# Designing an antibody against a WGR domain

The target is a WGR domain-containing protein from Altericroceibacterium spongiae, possibly just one domain of it. The site spans a face of β-strands and the loops beside it.

Target sequence: MEELQIYWRAEDPARNIARAYHLSVSHDLFGWICVETRWGRIGCTGQSQRRAFPEEQEARRYIRSIMRKRATAPARIGTAYRIVEGSENQINI

Starting antibody Fv: VH: QVQLVQSGGEVKKPGASVKVSCKASGYTFTNDLISWVRQAPGQGLEWMGWILQGYSETKYAQKVQGRVSMTIDTHTSTANMELRSLRSDDTAVYYCAKSNYYDMFSGKKENRDVWGQGTTVTVSS VL: DVVMTQSPLSLPVTLGQPASISCRSSQSFKDKYASGQLSWFQQRPGQSPRRLIYKLSKRASGVPDRFSGSGSGTDFTLKISRVEAEDVGVYYCMQLAYGRSTFGGGTKVEIK

Computed backbone of the complex, before any changes:
């Protein structure tokens, strides 16, 4: 599984929405696939979480759920996330 | 500069327990995966497991499952590995190590693997 | 469980000459998933291990370009194009499979 980075933003000043979301995929020293996420208000530290998976199928399933939540943002928060760096095409899920 | 400094060597009797500490210097553990590897005298490397901060998730090698506990104290940036019910074949040098990860706050990827200096544990009667 | 078998166990080498170390996995893995998880480690005498190669063929930071990794399926190779005195030590392959990281038994590289 390739290492990758994707950055999203969801912005709507009229509704005071200024959200950032970051996804990072890397490998540990011993081959474990690490998926790290970071989210919060633009300009703030926010929250982060890291998961480790022994196999690509598990990591891809987790990443797909992250991607789906970004894609469904208009229905959930009324504002779309857009990719500002990276590409969804790098994740063959 | 990031370093992992391990506790000093120990001599233990069979049936005892040992705790090996691994302290970060120049770095504070945040969402880190800390791995443990041991090496018996004249033998190869053996993966023991890891602990992932955050969820307090652990994964242990089958050979030591049930006898090992791994923890991270984020306040002191110290990882600990405790091995219980020691046997003579637990005599080894124990290493901690951390992998590369992306630093989301600085935008820099940490590209340097870090290994502790090793801790010799001798189990003898 | 997966067994990683290295050969040779001991490899006497001549300075400036190439060297090749083999690693074989007891189980075949799909190349795009398992082969990409193969790593090589070096342990110089009296030192902690260090990663040389990860993701089958990528050099870790600070590793000279005389080191290269290759292979697929169950057969993997570490090559040193021109052996230097500092290359003395034990080399281990390692693969993650079945939720466990497994090292090979090691290959000791010595100068003739």
């Amino acid at each position: 599984m390739e290492e990758l980075q994707i950055y999203w933003r969801a912005e709507d000043p009229a509704r005071n929405i200024a959200r950032a979301y970051h996804l990072s995929v890397s490998h540990d020293l011993f081959g474990w696939i690490c998926v790290e996420t970071r989210w919060g208000r633009i300009g703030c530290t926010g929250q982060s979480q890291r998961r480790a998976f022994p196999e690509e199928q598990e990591a891809r399933r987790y990443i797909r759920s992250i991607m789906r939540k970004r894609a469904t943002a208009p229905a959930r928060i009324g504002t779309a996330y857009r990719i500002v760096e990276g590409s969804e095409n790098q994740i063959n899920i | 500069q990031v370093q992992l400094v391990q506790s000093g060597g120990e001599v233990k009797k069979p049936g005892a327990s040992v705790k090996v500490s691994c302290k970060a210097s120049g770095y504070t553990f945040t969402n880190d995966l800390i791995s443990w590897v041991r090496q018996a005298p004249g033998q190869g490397l053996e993966w023991m497991g890891w602990i992932l901060q955050g969820y307090s998730e652990t994964k242990y090698a089958q050979k030591v499952q049930g006898r090992v506990s791994m923890t991270i104290d984020t306040h002191t940036s110290t990882a600990n590995m405790e091995l219980r019910s020691l046997r003579s074949d637990d005599t080894a040098v124990y290493y901690c190590a951390k992998s590369n990860y992306y630093d989301m706050f600085s935008g820099k990827k940490e590209n340097r693997d870090v290994w502790g200096q090793g801790t010799t544990v001798t189990v003898s009667s | 469980d997966v067994v990683m078998t290295q050969s040779p166990l001991s490899l006497p080498v001549t300075l400036g000459q190439p060297a090749s170390i083999s690693c074989r996995s007891s189980q075949s893995f799909k190349d795009k998933y398992a082969s990409g998880q193969l790593s090589w480690f070096q342990q110089r005498p009296g030192q902690s291990p260090r990663r040389l190669i990860y993701k089958l063929s990528k050099r870790a930071s600070g590793v000279p370009d005389r080191f290269s990794g290759s292979g697929s399926g169950t057969d993997f190779t570490l090559k040193i194009s021109r052996v230097e005195a500092e290359d003395v030590g034990v080399y281990y392959c390692m693969q993650l499979a079945y939720g466990r990281s497994t090292f090979g038994g090691g290959t000791k590289v010595e100068i003739k």

All structures and outcomes here come from computation, not measurement. Binder residues are marked heavy or light and numbered sequentially along each chain; unmarked residues are the target's. Each step modifies the best design so far, and only improvements carry forward.

## The Phe30 loop and neighbouring strands

Q: How do heavy W50L and light L96A affect predicted affinity?

A: It decreases, and no reliable pose emerges. Heavy Trp50 originally packs against Trp32 and Ala52, and light Leu96 against Gly31, Trp32 and Pro54. Shrinking both probably strips hydrophobic cover from Trp32.

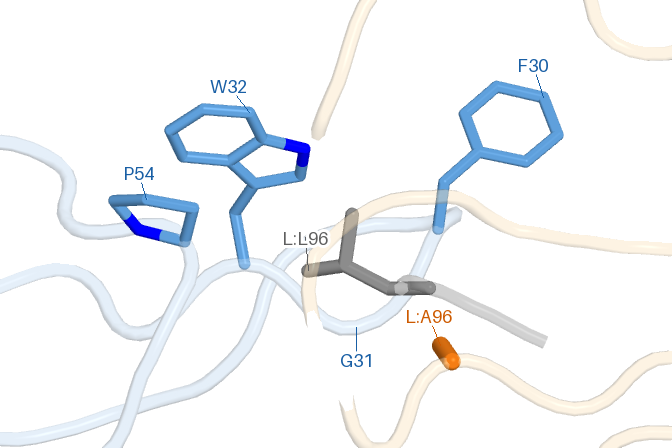
Light L96A near target Phe30, Gly31, Trp32 and Pro54, with the old side chain gray, the new orange and the target blue. Dashes in these pictures mark polar contacts in a single prediction; only those that persist from model to model count as bonds in the text.

Q: With light M94E, would the modelled binder hold on more firmly?

A: No, far less firmly, and its placement becomes uncertain. Light Met94 is one of several nonpolar side chains around Phe30. Glutamate likely brings a charge where shedding water is costly.

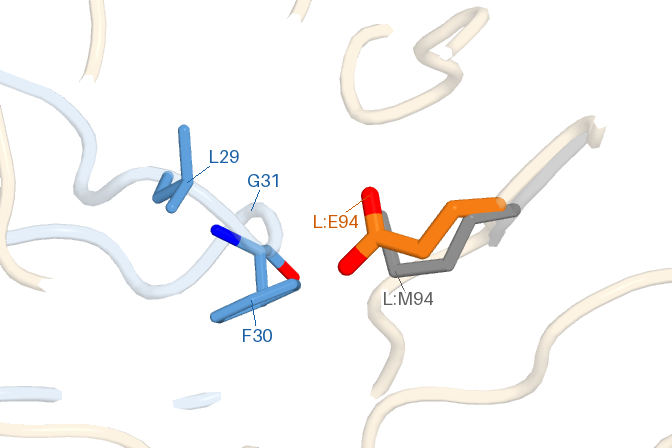
Light M94E, overlaid on the earlier pose, near target Leu29, Phe30 and Gly31.

Q: Do heavy N31A and M104R tend to improve or spoil predicted binding?

A: They tend to spoil it. Alanine loses heavy Asn31's hydrogen bonds to Ser48 and Arg50. Arginine finds no lasting partner where heavy Met104 lies against His22 and Arg38, perhaps because Arg38 repels it. Either loss could be responsible.

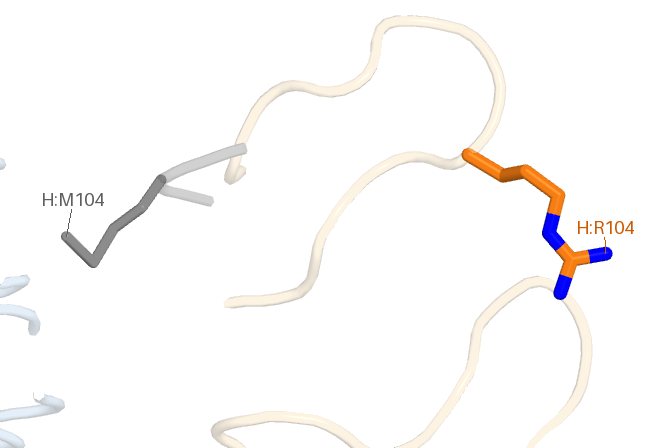
Heavy M104R, with the old binder overlaid on the new pose and no target residue near enough to draw.

Q: If heavy D32W and light Q37V go in, is the modelled complex more or less stable?

A: Much less stable, with no dependable pose. Valine cannot offer a side-chain hydrogen bond to replace light Gln37's link with the Gly31 backbone. Heavy Asp32 only grazes Arg50, but tryptophan may crowd its own CDR-H1 loop.

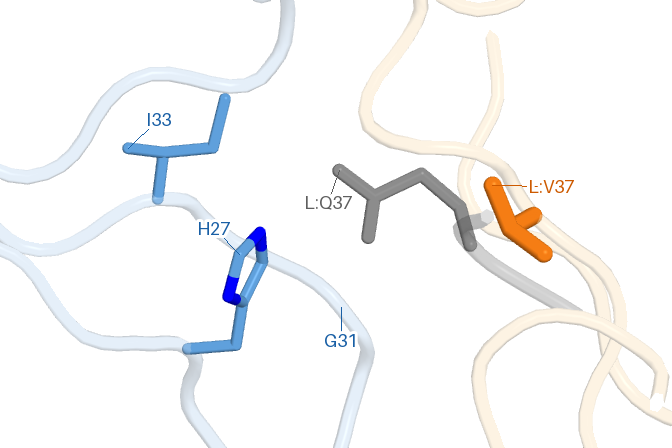
Light Q37V near target His27, Gly31 and Ile33.

Q: Do heavy S35Q and M104Y make the predicted association less stable?

A: No, it becomes more stable, and this is now the best design so far. Heavy Ser35 touches only Phe30, whereas the longer glutamine also reaches Leu29 and hydrogen-bonds to Asp28. In CDR-H3, heavy Tyr104 keeps His22, trades Arg38 for Tyr7 and hydrogen-bonds to Glu85. Both substitutions plausibly contribute.

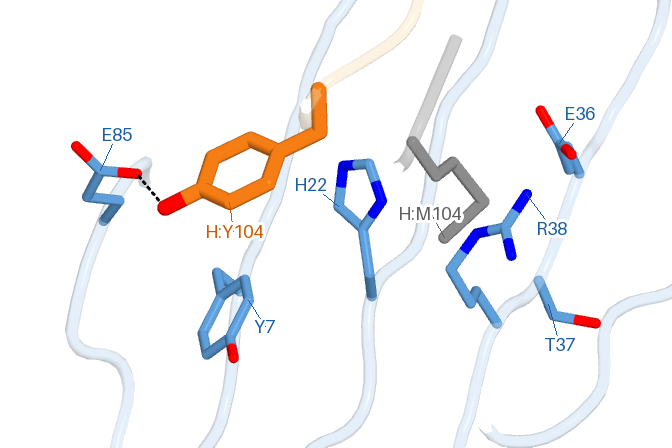
Heavy M104Y near target Tyr7, His22, Arg38 and Glu85.

## Around Asp28 and Trp32

Q: What do heavy Y104F and light L96F do to predicted affinity?

A: Nothing discernible, so neither is kept. Heavy Phe104 loses the Glu85 hydrogen bond but still covers Tyr7 and His22. Light Phe96 keeps leucine's partners and adds Phe30. The hydroxyl may be dispensable, although opposing effects could be cancelling.

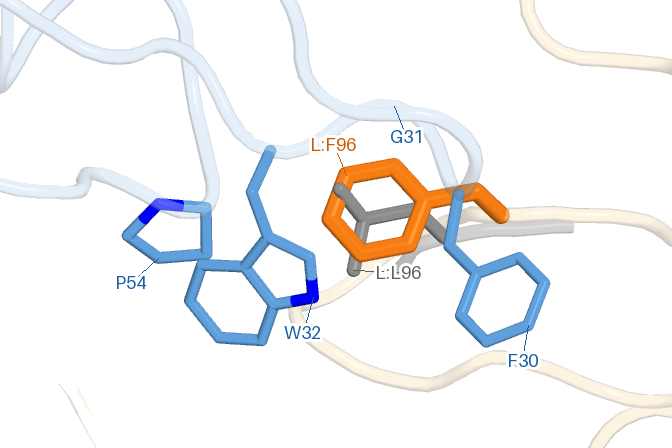
Light L96F near target Phe30, Gly31, Trp32 and Pro54.

Q: Would light L96G give a firmer predicted hold?

A: No, a far weaker one. Glycine gives up the packing against Gly31, Trp32 and Pro54 and merely brushes Phe30. Heavy Trp47 and light Ser101 also lose Trp32, suggesting that bulk at this CDR-L3 position helps seat the whole patch.

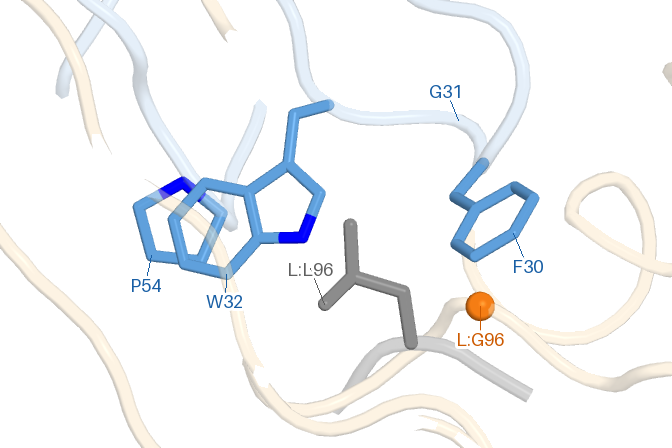
Light L96G near target Phe30, Gly31, Trp32 and Pro54.

Q: Is heavy Q35M expected to improve or spoil binding?

A: It spoils it badly, leaving the pose unresolved. Methionine has roughly glutamine's reach but cannot donate a hydrogen bond to Asp28. Despite nearby Leu29 and Phe30, this position seems to need polarity, which the original serine also offers.

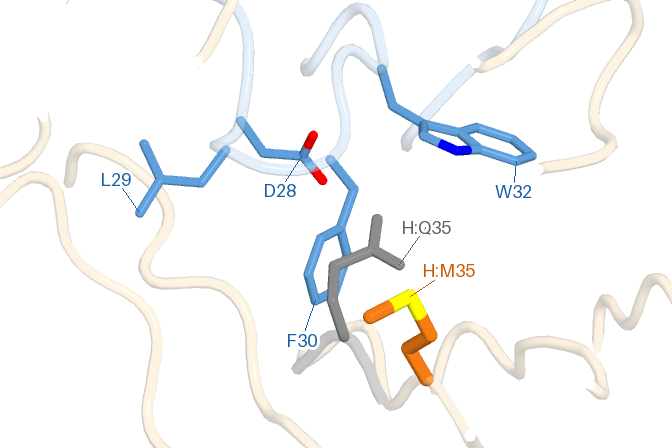
Heavy Q35M near target Asp28, Leu29, Phe30 and Trp32.

## The Arg50 surface and the interface margins

Q: With heavy Y101Q and light G99S, is the computed complex more or less stable?

A: Far less stable, with no convincing placement. Heavy Tyr101 rests on Cys34 and Arg50, and glutamine may cover them poorly. Light Gly99 hardly meets Trp32 and Pro54, but its flexibility could matter to CDR-L3.

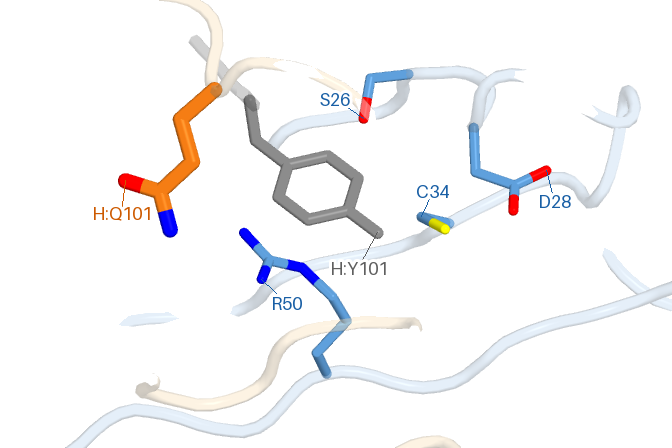
Heavy Y101Q, overlaid on the earlier pose, near target Ser26, Asp28, Cys34 and Arg50.

Q: Do heavy D32E and N111K destabilize the modelled association?

A: Yes, it becomes less stable. Heavy Glu32 skims Arg50 just as aspartate does, and heavy Lys111 loses asparagine's faint touch on His27. Elsewhere, heavy Tyr55 leaves Arg51 while heavy Leu33 gains Asp28. These small shifts offer no clear explanation.

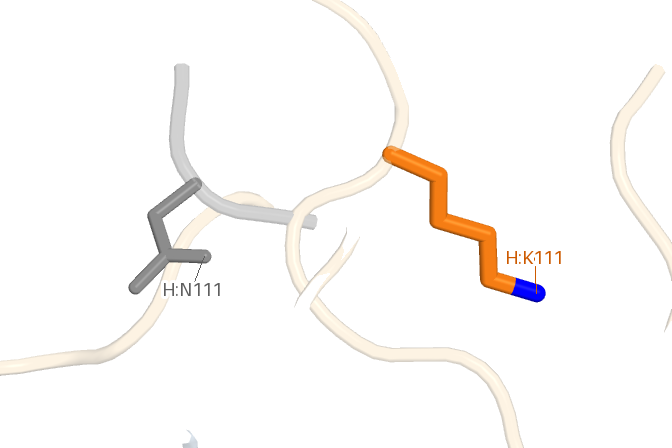
Heavy N111K, with the old binder overlaid on the new pose and no target residue near enough to draw.

Q: How does predicted affinity respond to heavy D113R and light R100F?

A: It falls sharply, and the pose becomes unreliable. Heavy Asp113 packs against Leu29, while light Arg100 scarcely reaches Trp32. Reversing a charge at the base of CDR-H3 might reshape that loop, but the two effects cannot be separated.

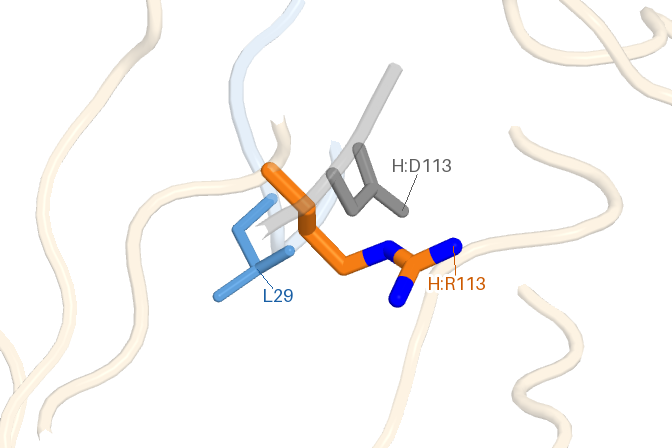
Heavy D113R beside target Leu29.

Q: Would heavy D32F and A97M make the modelled grip firmer?

A: No, much looser, with no settled pose. Heavy Asp32 and Ala97 have only glancing contact with Arg50 and Leu29, respectively. The larger side chains may not fit within the antibody itself.

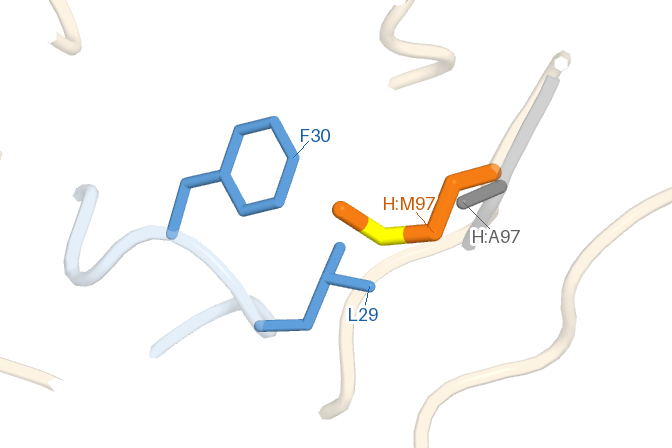
Heavy A97M, overlaid on the earlier pose, near target Leu29 and Phe30.

## The strand through Ala52 and the light-chain loops

Q: Do heavy L52I and G107K help or harm predicted binding?

A: They help, and both carry forward. In CDR-H2, heavy Ile52 keeps leucine's contacts with Arg50 and Arg51 and adds Ala52, while heavy Asn31 gains Gln49 and the Ser48 backbone. Heavy Lys107, like glycine, has no consistent partner here. Isoleucine's branching may suit the strand, though it is not tested alone.

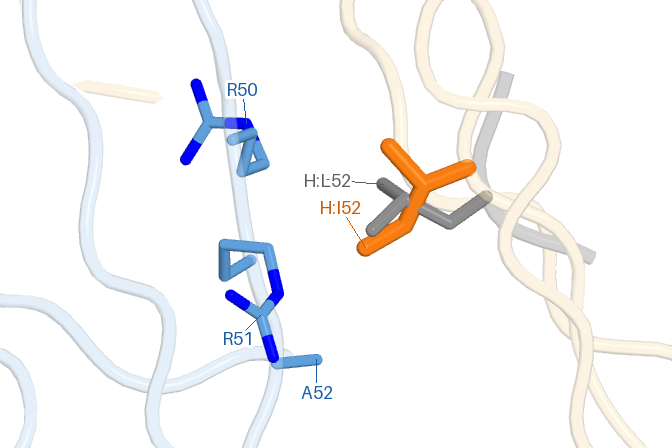
Heavy L52I against target Arg50, Arg51 and Ala52.

Q: If light Y33N and G99L go in, is the predicted complex more or less stable?

A: Much less stable, and no trustworthy pose appears. Asparagine may be too short to replace light Tyr33's packing against Glu56. Leucine in place of light Gly99 could also strain the loop beside Trp32 and Pro54.

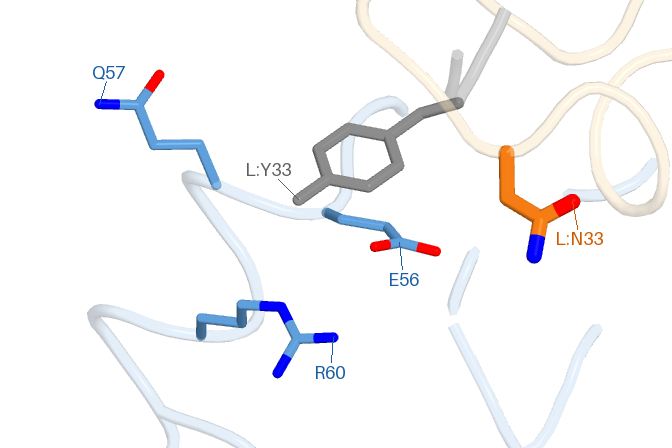
Light Y33N, overlaid on the earlier pose, near target Glu56, Gln57 and Arg60.

Q: Do heavy Q35V and light L96T make the computed association less stable?

A: Yes, far less, and the placement is doubtful. Valine cannot hydrogen-bond to Asp28, and threonine offers less nonpolar surface to Gly31, Trp32 and Pro54. Both echo earlier losses at these positions.

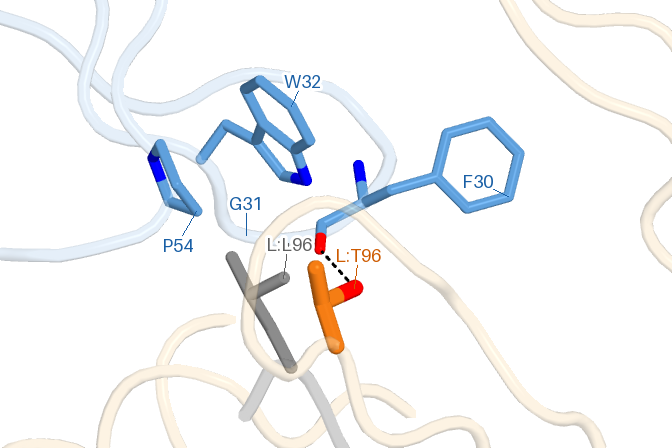
Light L96T near target Phe30, Gly31, Trp32 and Pro54.

Q: What is the predicted effect of heavy I52D and light R100H on affinity?

A: It drops steeply. Heavy Asp52 loses the packing on Arg50 and Arg51 and only brushes Ala52, while heavy Asn31 loses Ser48 and Gln49. Light His100 gives up a marginal touch on Trp32. Despite the neighbouring arginines, heavy position 52 appears to favor nonpolar packing over negative charge.

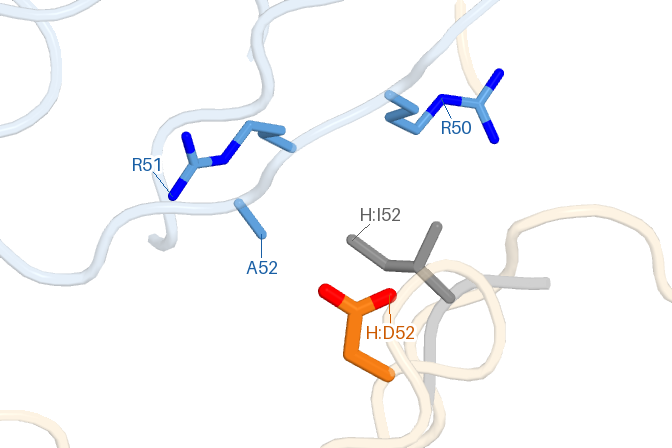
Heavy I52D near target Arg50, Arg51 and Ala52.

## CDR-H3 and the strand face

Q: With heavy Y101R, would the binder be predicted to hold more firmly?

A: Yes, more firmly, so it joins the best design so far. Arginine retains tyrosine's packing against Arg50 and adds a salt bridge to Glu36, which uncharged glutamine could not supply. That apparently outweighs the like charges of nearby Arg38 and Arg50, and a lost salt bridge between heavy Glu57 and Arg51.

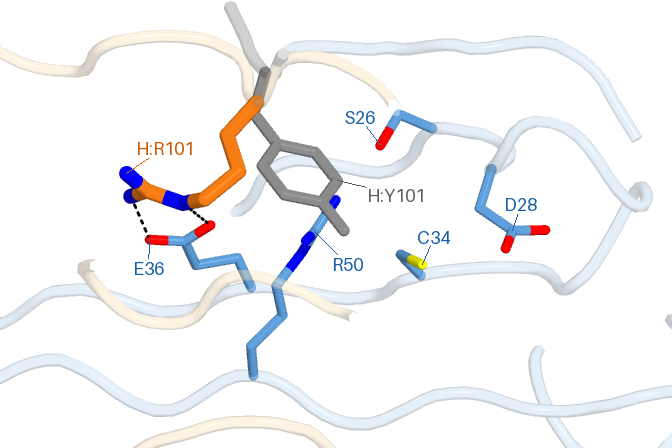
Heavy Y101R near target Asp28, Cys34, Glu36 and Arg50.

Q: Do heavy Y55F and K107R tend to improve or spoil modelled binding?

A: They seem to do neither, and are not kept. Heavy Phe55 packs against Gln49 as tyrosine does. Heavy Lys107 by now lies against Tyr7 and forms a salt bridge with Glu85, and arginine does the same.

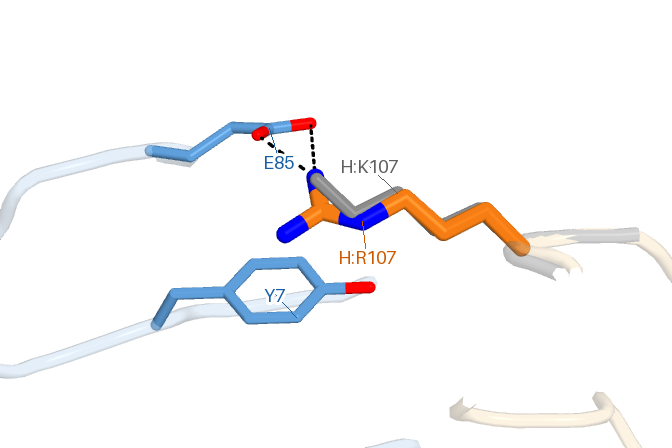
Heavy K107R beside target Tyr7 and Glu85.

## What this target wants

The best design overall carries heavy S35Q, L52I, Y101R, M104Y and G107K. It is predicted to bind far better than the start, with a confidently modelled interface.

Final sequence: VH: QVQLVQSGGEVKKPGASVKVSCKASGYTFTNDLIQWVRQAPGQGLEWMGWIIQGYSETKYAQKVQGRVSMTIDTHTSTANMELRSLRSDDTAVYYCAKSNRYDYFSKKKENRDVWGQGTTVTVSS VL: DVVMTQSPLSLPVTLGQPASISCRSSQSFKDKYASGQLSWFQQRPGQSPRRLIYKLSKRASGVPDRFSGSGSGTDFTLKISRVEAEDVGVYYCMQLAYGRSTFGGGTKVEIK

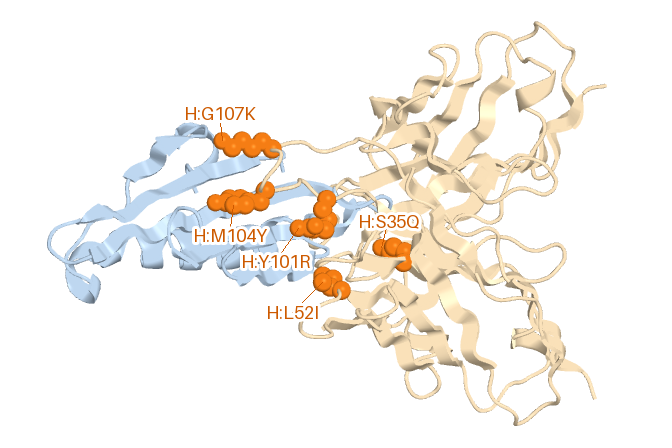
The final complex, with the target pale blue, the binder pale orange and side chains that differ from the start as orange spheres.

The predictions favor a hydrophobic enclosure for Leu29, Phe30 and Trp32, built from heavy Trp47, Trp50 and Trp115 and light Met94 and Phe103. They favor a bulky nonpolar residue at light 96, and glutamine at heavy 35 to reach Asp28.

Along the strands, they favor hydrogen bonding from heavy Asn31, isoleucine at heavy 52, an aromatic ring at heavy 104, arginine at heavy 101 for Glu36, and a positive side chain at heavy 107 for Glu85.

They disfavor charge beside Phe30, small residues at light 96 and nonpolar ones at heavy 35. More tentatively, since these substitutions come in pairs, they argue against aspartate at heavy 52 and against replacing heavy Asp32 or light Gly99, even though those two make little contact.